The target is a DUF3052 domain-containing protein from the Bacteroidota/Chlorobiota group.

Target sequence: MNKEQLLKKLRLEGEQAVLIVNAPKEYLTLLGARKYSTKPLKSDEGKYDFVQLFSSSQTQLEKLVVQCSKVGKYNCIFWACYPKGGGMIKTDIRRDSVWTALEKAGLHPVSQVAIDETWSALRGRPPEMVGKKDEADSSTEADT

Starting minibinder sequence: MIEEIERAERVIRRYLREIENLSKSEIEDLLMEVKIMFHNFKYRYEREVRRYRNGDEGGEGNEWLRELRKFIIFLEELIDILEKMLE

Computed backbone of the complex, before any changes:
């Protein structure tokens, strides 16, 4: 997969405050020299424009979604990443349980992206923002 | 916009043309994509209906609402089919 195409689909941009939690080494290597934080601190309420978390257990997923939602800005870009079904990573996470975890934290799923052959990402937004375009995504051709 | 519906429909139909060749994992991915579309368009539909009932002149027109409703029904039927395929 092309690195720049993936980052564009994830809406990861250079001027964002970025939090990436529990990411696999391969993903972090792909990001290169981009700046990001890795720990959701309570003191960071509303700090981040872009929040991405990785989990292979349902219990951890639910905990991280709640923690990370508190440190993201209202309507920030929020990704919950989980292992693909039938892949190499053993997991108790199912697609509907990721959906439910987001909803419990007040976020409704609005898109998904295949990060690689191992990981998928599900984007959540506040319910009142569902179906509305992002301010940075004014072009209908931005989705490649 | 109606253009958005047409684009979404083209993507879905591409998958459907080869549905017999899709793995269970690929069918699961398609189901998630269709559920996301259904959710997004349903929220948008409900919001525009409320605007129309409240006399909000800035909302989408009746033609748009009819096309959106038809697409939502199509997505709902497709979800049911895909879920049965995964049983």
């Amino acid at each position: 997969m092309n690195k720049e195409q993936l980052l564009k689909k994830l809406r990861l941009e250079g001027e964002q405050a970025v939090l990436i939690v529990n990411a696999p080494k391969e993903y972090l290597t792909l990001l290169g020299a981009r700046k990001y934080s890795t720990k959701p601190l309570k003191s960071d309420e509303g700090k981040y424009d872009f929040v991405q978390l990785f989990s292979s257990s349902q219990t951890q997923l639910e905990k991280l979604v709640v923690q990370c939602s508190k440190v993201g800005k209202y309507n920030c870009i929020f990704w919950a990443c989980y292992p693909k079904g039938g892949g190499m990573i053993k997991t108790d996470i199912r697609r509907d349980s990721v959906w439910t975890a987001l909803e419990k934290a007040g976020l409704h799923p609005v898109s998904q992206v295949a990060i690689d052959e191992t990981w998928s990402a599900l984007r959540g937004r506040p319910p009142e923002m569902v179906g509305k375009k992002d301010e940075a995504d004014s072009s209908t051709e931005a989705d490649t | 916009m109606i253009e958005e519906i047409e684009r979404a429909e083209r993507v879905i139909r591409r998958y459907l043309r080869e549905i017999e060749n899709l793995s269970k994992s690929e069918i699961e991915d398609l189901l998630m994509e269709v559920k996301i579309m259904f959710h997004n368009f349903k929220y948008r539909y409900e919001r525009e209906v409320r605007r129309y009932r409240n006399g909000d002149e800035g909302g989408e027109g009746n033609e748009w609402l009819r096309e959106l409703r038809k697409f939502i029904i199509f997505l709902e039927e497709l979800i049911d089919i895909l879920e049965k395929m995964l049983e």

All structures and binding effects described here are computed, not measured.

## Variant 1: Tyr43Ile

Tyr43, on the binder's second helix, hydrogen-bonds to the target's His108 and rests against its Pro127 and Val130. Replacing it with isoleucine gives a predicted gain, and the variant becomes the parent.

Ile43 lies against target His108 and Val130 without the hydrogen bond, while binder Arg47 loses its contact with target Lys132. This patch probably values a compact hydrophobic fit more than a polar bond.

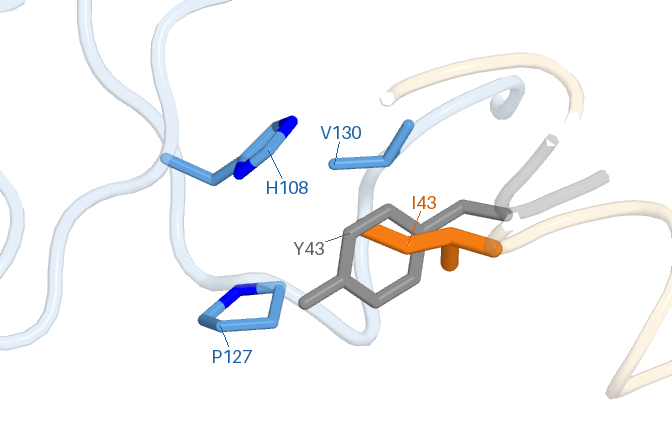
Tyr43Ile beside target His108, Pro127 and Val130, with the old side chain in gray, the new one in orange and target residues in blue. Only one of the repeated predictions is pictured each time, with dashes for its possible hydrogen bonds; the text counts only contacts that most of the models share.

## Variant 2: His39Trp, Arg47Leu

On the same helix, His39 touches the target's Trp99 and His108, and Arg47 hydrogen-bonds to the backbone of target Val130. With both mutated, the design is less likely to bind, by the model, so the parent stays.

Trp39 keeps the same two partners, but Leu47 makes no lasting contact with the target. Leucine's side chain cannot donate a hydrogen bond, which may explain the loss, though the bulk of tryptophan could also contribute.

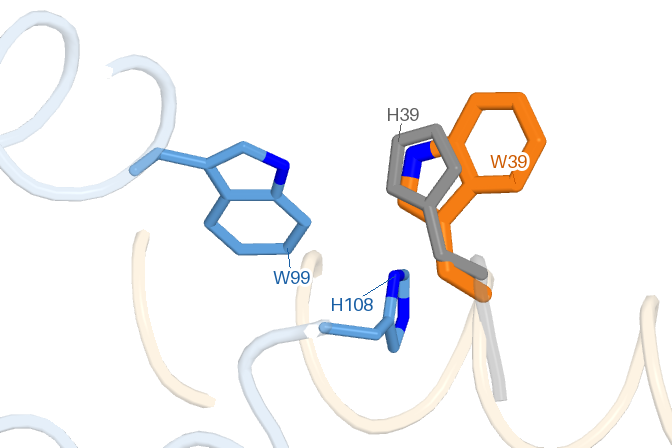
His39Trp with target Trp99 and His108.

## Variant 3: Arg47Val

Here Arg47, the binder's link to the backbone of target Val130, changes alone. The predicted effect is strongly negative, and the mutation is dropped.

The model can no longer place the binder with confidence. Valine, like leucine, lacks arginine's reach and hydrogen-bond donors, which suggests that the bond to the target's loop helps anchor this end of the helix.

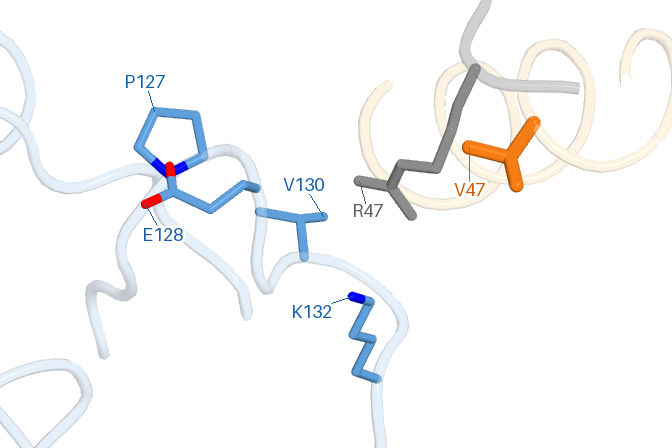
Arg47Val with target Pro127, Glu128, Val130 and Lys132.

## Variant 4: Ile36Phe

Binder Ile36 sits in the middle of the interface, between the target's helical Trp99 and its strand residues Val110, Ser111 and Gln112. Phenylalanine here brings a large predicted loss, and the parent keeps isoleucine.

No reliable arrangement of the complex emerges. Both residues are hydrophobic, so shape is the likely problem: a rigid ring may not fit where isoleucine does.

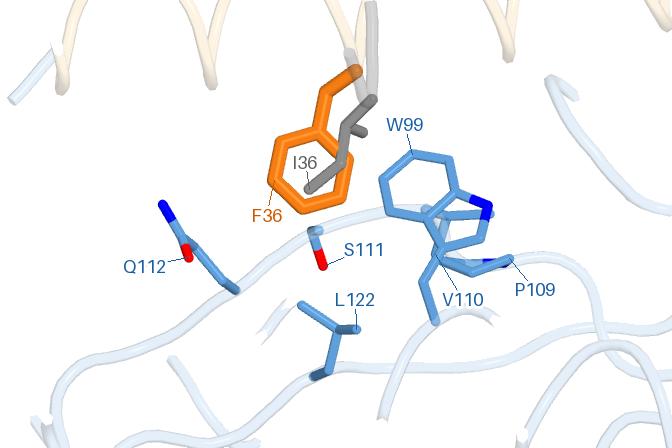
Ile36Phe among target Trp99, Pro109, Val110, Ser111, Gln112 and Leu122.

## Variant 5: Ile36Tyr, Asn40Lys

Ile36 leaves its site between the target's Trp99 and strand again, this time along with binder Asn40, which hydrogen-bonds to target His108 and touches Val110 and Val130. By the model, this pair is far less likely to bind, and neither mutation is kept.

The binder's placement is again uncertain. Tyrosine plausibly meets the same obstacle as phenylalanine, while lysine puts a long, charged chain near two target valines. Their shares of the loss cannot be separated.

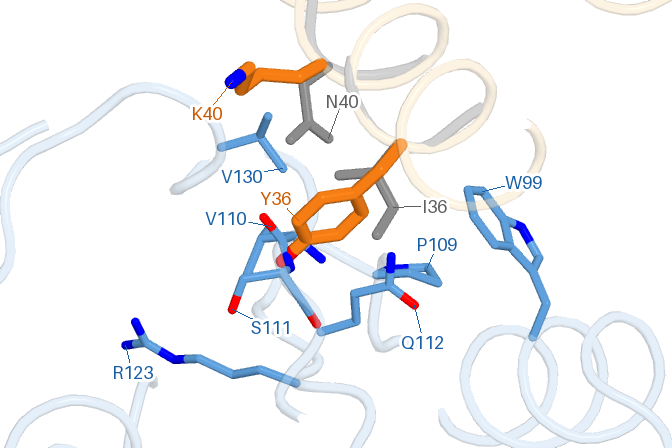
Ile36Tyr and Asn40Lys laid onto the parent's pose, with target residues including Trp99, Val110, Gln112 and Val130.

## Variant 6: Glu33Asp, Asn40Ser

Both mutations shorten polar binder side chains. Glu33 hydrogen-bonds to target Gln112, and Asn40 bonds to target His108 while touching Val110 and Val130. The predicted effect is positive, and both pass into the new parent.

Asp33 keeps its bond and also nestles against Gln112. Ser40 keeps the His108 bond but gives up the valines. Elsewhere, binder Arg44 reaches target Val130, binder Arg47 gains a bond to the backbone of target Glu128, and binder His39 leaves target His108. Shorter side chains may let the helix settle closer, though neither mutation can be credited alone.

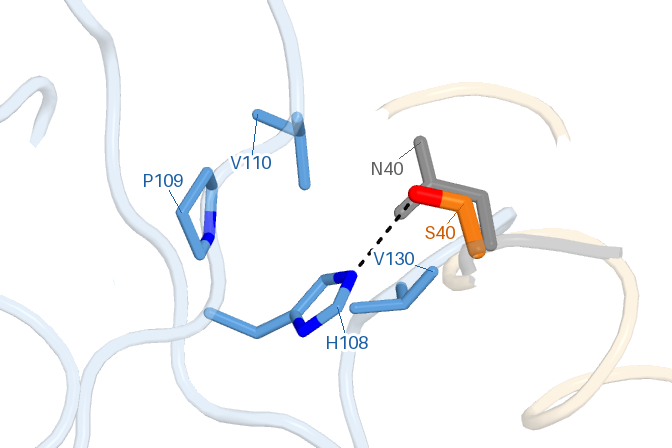
Asn40Ser with target His108, Pro109, Val110 and Val130.

## Variant 7: Val11Ile

Val11, on the binder's first helix, has no persistent contact with the target. Isoleucine leaves the prediction essentially unchanged and is not adopted.

Ile11 makes no lasting contact either, as might be expected of a conservative swap outside the binding face.

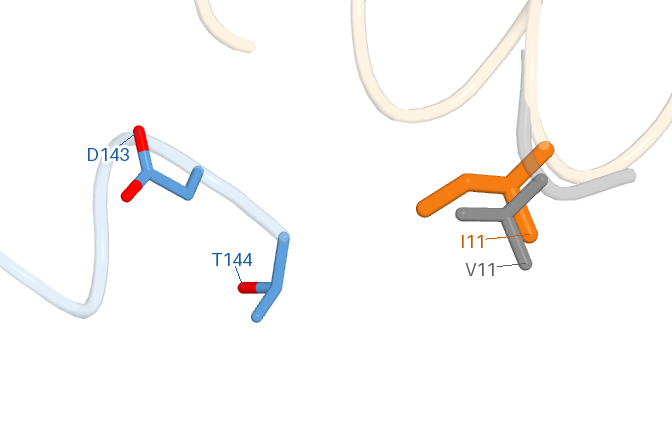
Val11Ile with target Asp143 and Thr144.

## Variant 8: Tyr15His, Asp33Ser, His39Asn, Ser40His

Binder Tyr15 lies off the interface. Of the other three, Asp33 bonds to and touches target Gln112, His39 leans on target Trp99, and Ser40 bonds to target His108. Together the four mutations produce a large predicted loss, and the parent stands.

His15 stays out of contact, Ser33 retains the hydrogen bond and Asn39 still meets Trp99. His40, however, trades the His108 bond for a contact with target Gly131. Although binder Met32 gains target Leu122, three binder–target contacts vanish: Ile43 with His108, Arg44 with Val130, and Arg47 with Glu128. A larger residue at 40 may push this end of the helix away, but the other mutations could share responsibility.

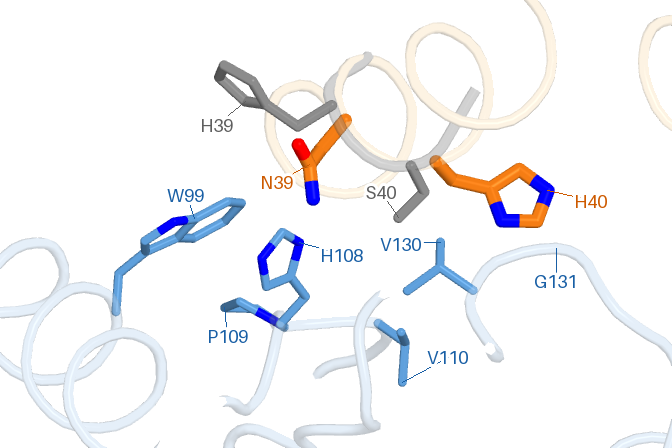
Ser40His and His39Asn with target Trp99, His108, Pro109, Val110, Val130 and Gly131.

## Variant 9: Asp29His, His39Val

Asp29, early in the binder's second helix, forms a salt bridge with target Arg95 and a backbone hydrogen bond with target Gln112. Binder His39 touches target Trp99. The double mutant is much less likely to bind, by the model, and is set aside.

His29 keeps the backbone bond and lies against Gln112, but the salt bridge is gone. Val39 touches target Trp99 and His108, while binder Ile43 loses target Val130. Removing the negative charge opposite Arg95 is a plausible cause, though valine's poor fit to helices may matter too.

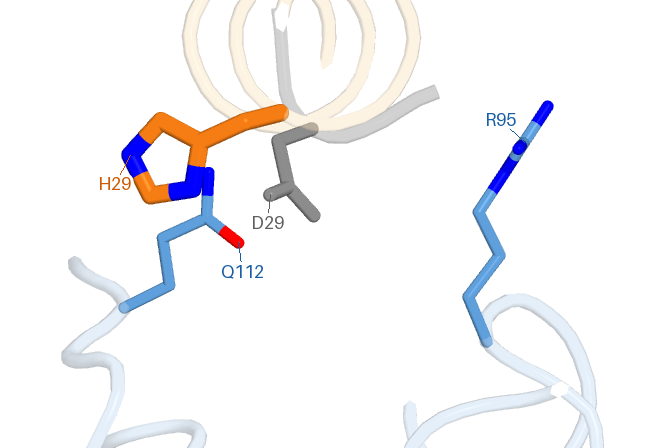
Asp29His with target Arg95 and Gln112.

## Variant 10: Met1Gly, Ser25Glu

Met1, at the binder's N-terminus, does not engage the target, and Ser25, near the start of the second helix, only grazes target Arg95. A predicted gain follows, making this variant the parent.

Gly1 remains out of contact, while Glu25 forms a salt bridge with Arg95. Added negative charge beside that arginine is the likelier explanation, although the two mutations are not tested apart.

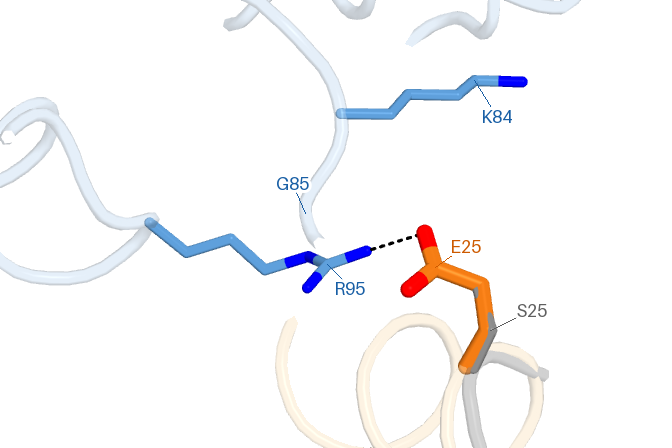
Ser25Glu with target Lys84, Gly85 and Arg95.

## Variant 11: Glu28Tyr, Asp29Glu

In the parent, binder Glu28 and Asp29 each form a salt bridge with target Arg95, and Asp29 also has its backbone bond with target Gln112. Changing both has a negative predicted effect, so the parent is retained.

Tyr28 lies against Arg95, and Glu29 keeps only the backbone bond. Both salt bridges disappear, and a new one between binder Lys35 and target Asp96 apparently fails to compensate. Since Glu29 is still acidic, side-chain length may matter here as well as charge.

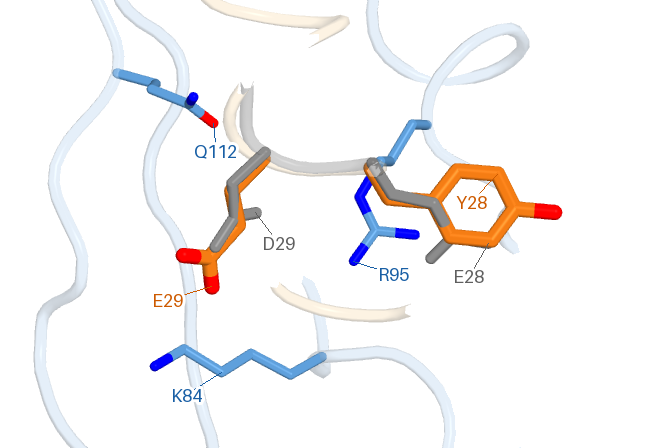
Asp29Glu and Glu28Tyr with target Lys84, Arg95 and Gln112.

## Variant 12: Glu20Ser

Glu20 lies on the binder's first helix, clear of the target. Serine gives neither a predicted gain nor a loss, and the parent keeps glutamate.

Ser20 is also out of contact, so this charge seems too remote to matter.

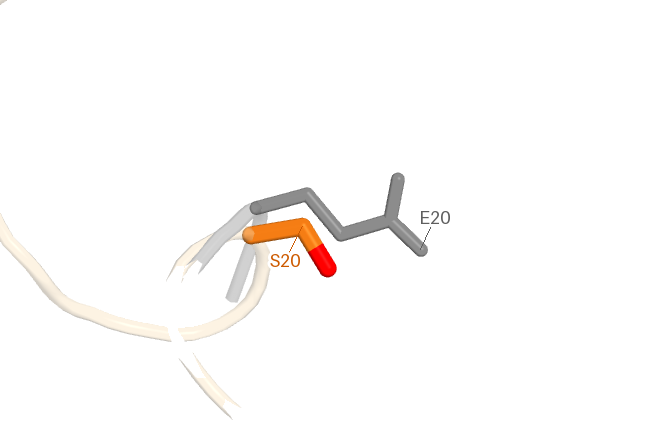
Glu20Ser, with no target residue close enough to be drawn.

## Variant 13: His39Ser

Binder His39, which leans on target Trp99, now changes by itself. The design is about as likely to bind as the parent, by the model, and is not carried forward.

Ser39 still touches Trp99 and gains a hydrogen bond to target His108, while binder Ser40 loses its own bond to that residue. The exchange appears to be even, suggesting that position 39 does not need a ring.

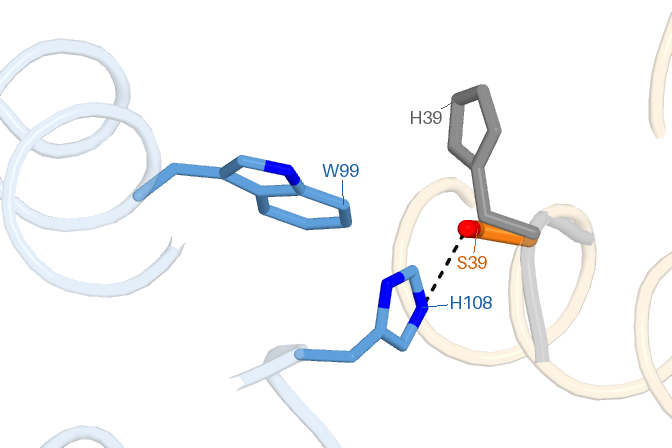
His39Ser with target Trp99 and His108.

## Variant 14: Glu4Phe, Glu25Phe, Asp29Glu, Ile43Val

Binder Glu4 only brushes the target's C-terminal tail. Glu25 and Asp29 form salt bridges with target Arg95, Asp29 also bonds to target Gln112, and Ile43 touches target His108 and Val130. The model predicts a large loss, and all four mutations are discarded.

Phe4, Phe25 and Glu29 make only glancing contacts, and Val43 retains Val130 alone. Binder Ile36, Ser40 and Arg44 also lose target Pro109, His108 and Val130, respectively. Weakening both ends of the helix probably loosens the whole interface, with no single mutation identifiable as the cause.

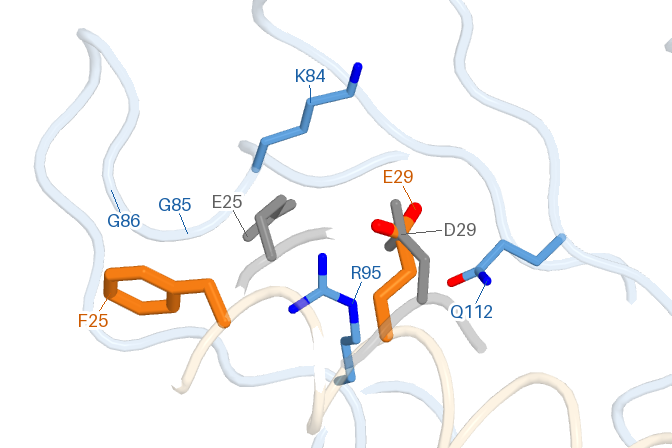
Asp29Glu and Glu25Phe with target Lys84, Gly85, Gly86, Arg95 and Gln112.

## Variant 15: Met32Tyr, Ser40Leu

Binder Met32 lies among the target's Arg95, Trp99 and Gln112, while binder Ser40 bonds to target His108 and touches Thr144. For this pair the predicted effect is sharply negative, leaving the parent in place.

The model finds no dependable binding position, so there are no new contacts to read. Leucine, like lysine and histidine before it, may be too large for position 40. Tyrosine could also be at fault if its hydroxyl is buried without a partner.

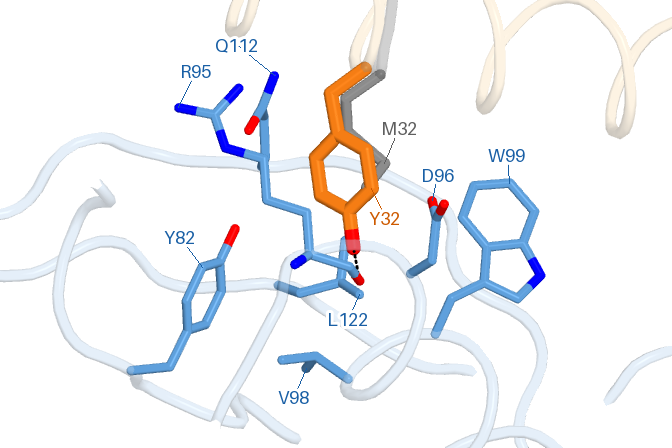
Met32Tyr with target Tyr82, Arg95, Asp96, Val98, Trp99, Gln112 and Leu122.

## Variant 16: Ile12Phe, Met32Phe, Met37Ala, His39Ser

In the binder, Ile12 is away from the interface and Met37 just grazes target Thr144. Met32 touches target Arg95, Trp99 and Gln112, and His39 touches Trp99. With all four mutations the design is more likely to bind, by the model, and it replaces the parent.

Phe32 keeps methionine's partners and adds target Leu122, while Phe12 and Ala37 have no lasting target contact. Ser39 touches Trp99 and bonds to target His108, and binder Ser40 switches from His108 to the backbone of target Pro109. Binder Glu25 loses its salt bridge, and binder Ile36 loses Pro109. Fuller hydrophobic filling by Phe32 is a reasonable explanation, since His39Ser alone was neutral, but effects from Phe12 and Ala37 cannot be excluded.

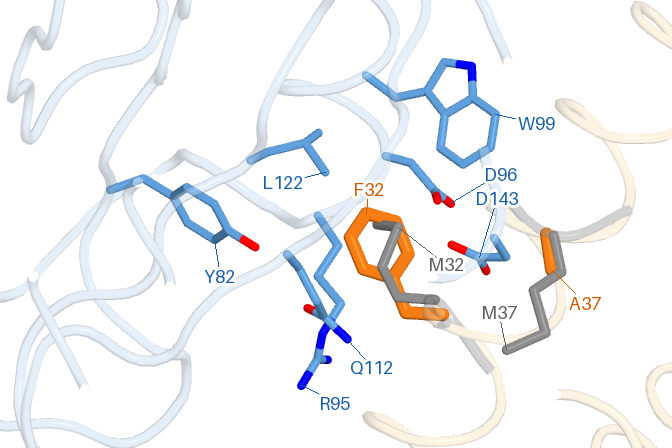
Met32Phe and Met37Ala with target Tyr82, Arg95, Asp96, Trp99, Gln112, Leu122 and Asp143.

## The resulting design

Variant 16 is the best design overall, with a confidently modelled interface and a large predicted gain over the start. It carries Met1Gly, Ile12Phe, Ser25Glu, Met32Phe, Glu33Asp, Met37Ala, His39Ser, Asn40Ser and Tyr43Ile.

Final sequence: GIEEIERAERVFRRYLREIENLSKEEIEDLLFDVKIAFSSFKIRYEREVRRYRNGDEGGEGNEWLRELRKFIIFLEELIDILEKMLE

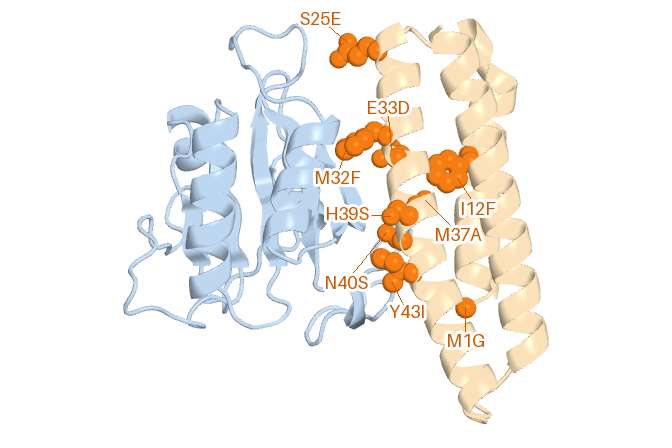
The final complex, with the target in pale blue, the binder in pale orange and side chains that differ from the start as orange spheres.

The predictions favor a single binder helix laid across the target's Trp99 and its His108–Gln112 strand. The hydrophobic center is binder Phe32, reaching target Leu122, and Ile36, with Lys35 flanking target Trp99. Short polar side chains suit the positions along the strand: Asp33 for target Gln112, Ser39 for His108 and Ser40 for the Pro109 backbone.

At one end, the predictions favor acidic binder residues near target Arg95, particularly Asp29, whose salt bridge persists in the final design. At the other, they favor binder Ile43 against target His108, Pro127 and Val130, with Arg44 touching Val130 and Gly131, and Arg47 bonding to the backbone of Glu128 and Val130.

The clearest things to avoid in the binder are an aromatic ring at 36 and a short hydrophobic residue in place of Arg47. Bulky residues at 40 and replacements for Asp29 also accompany predicted losses, though only in combination with other mutations.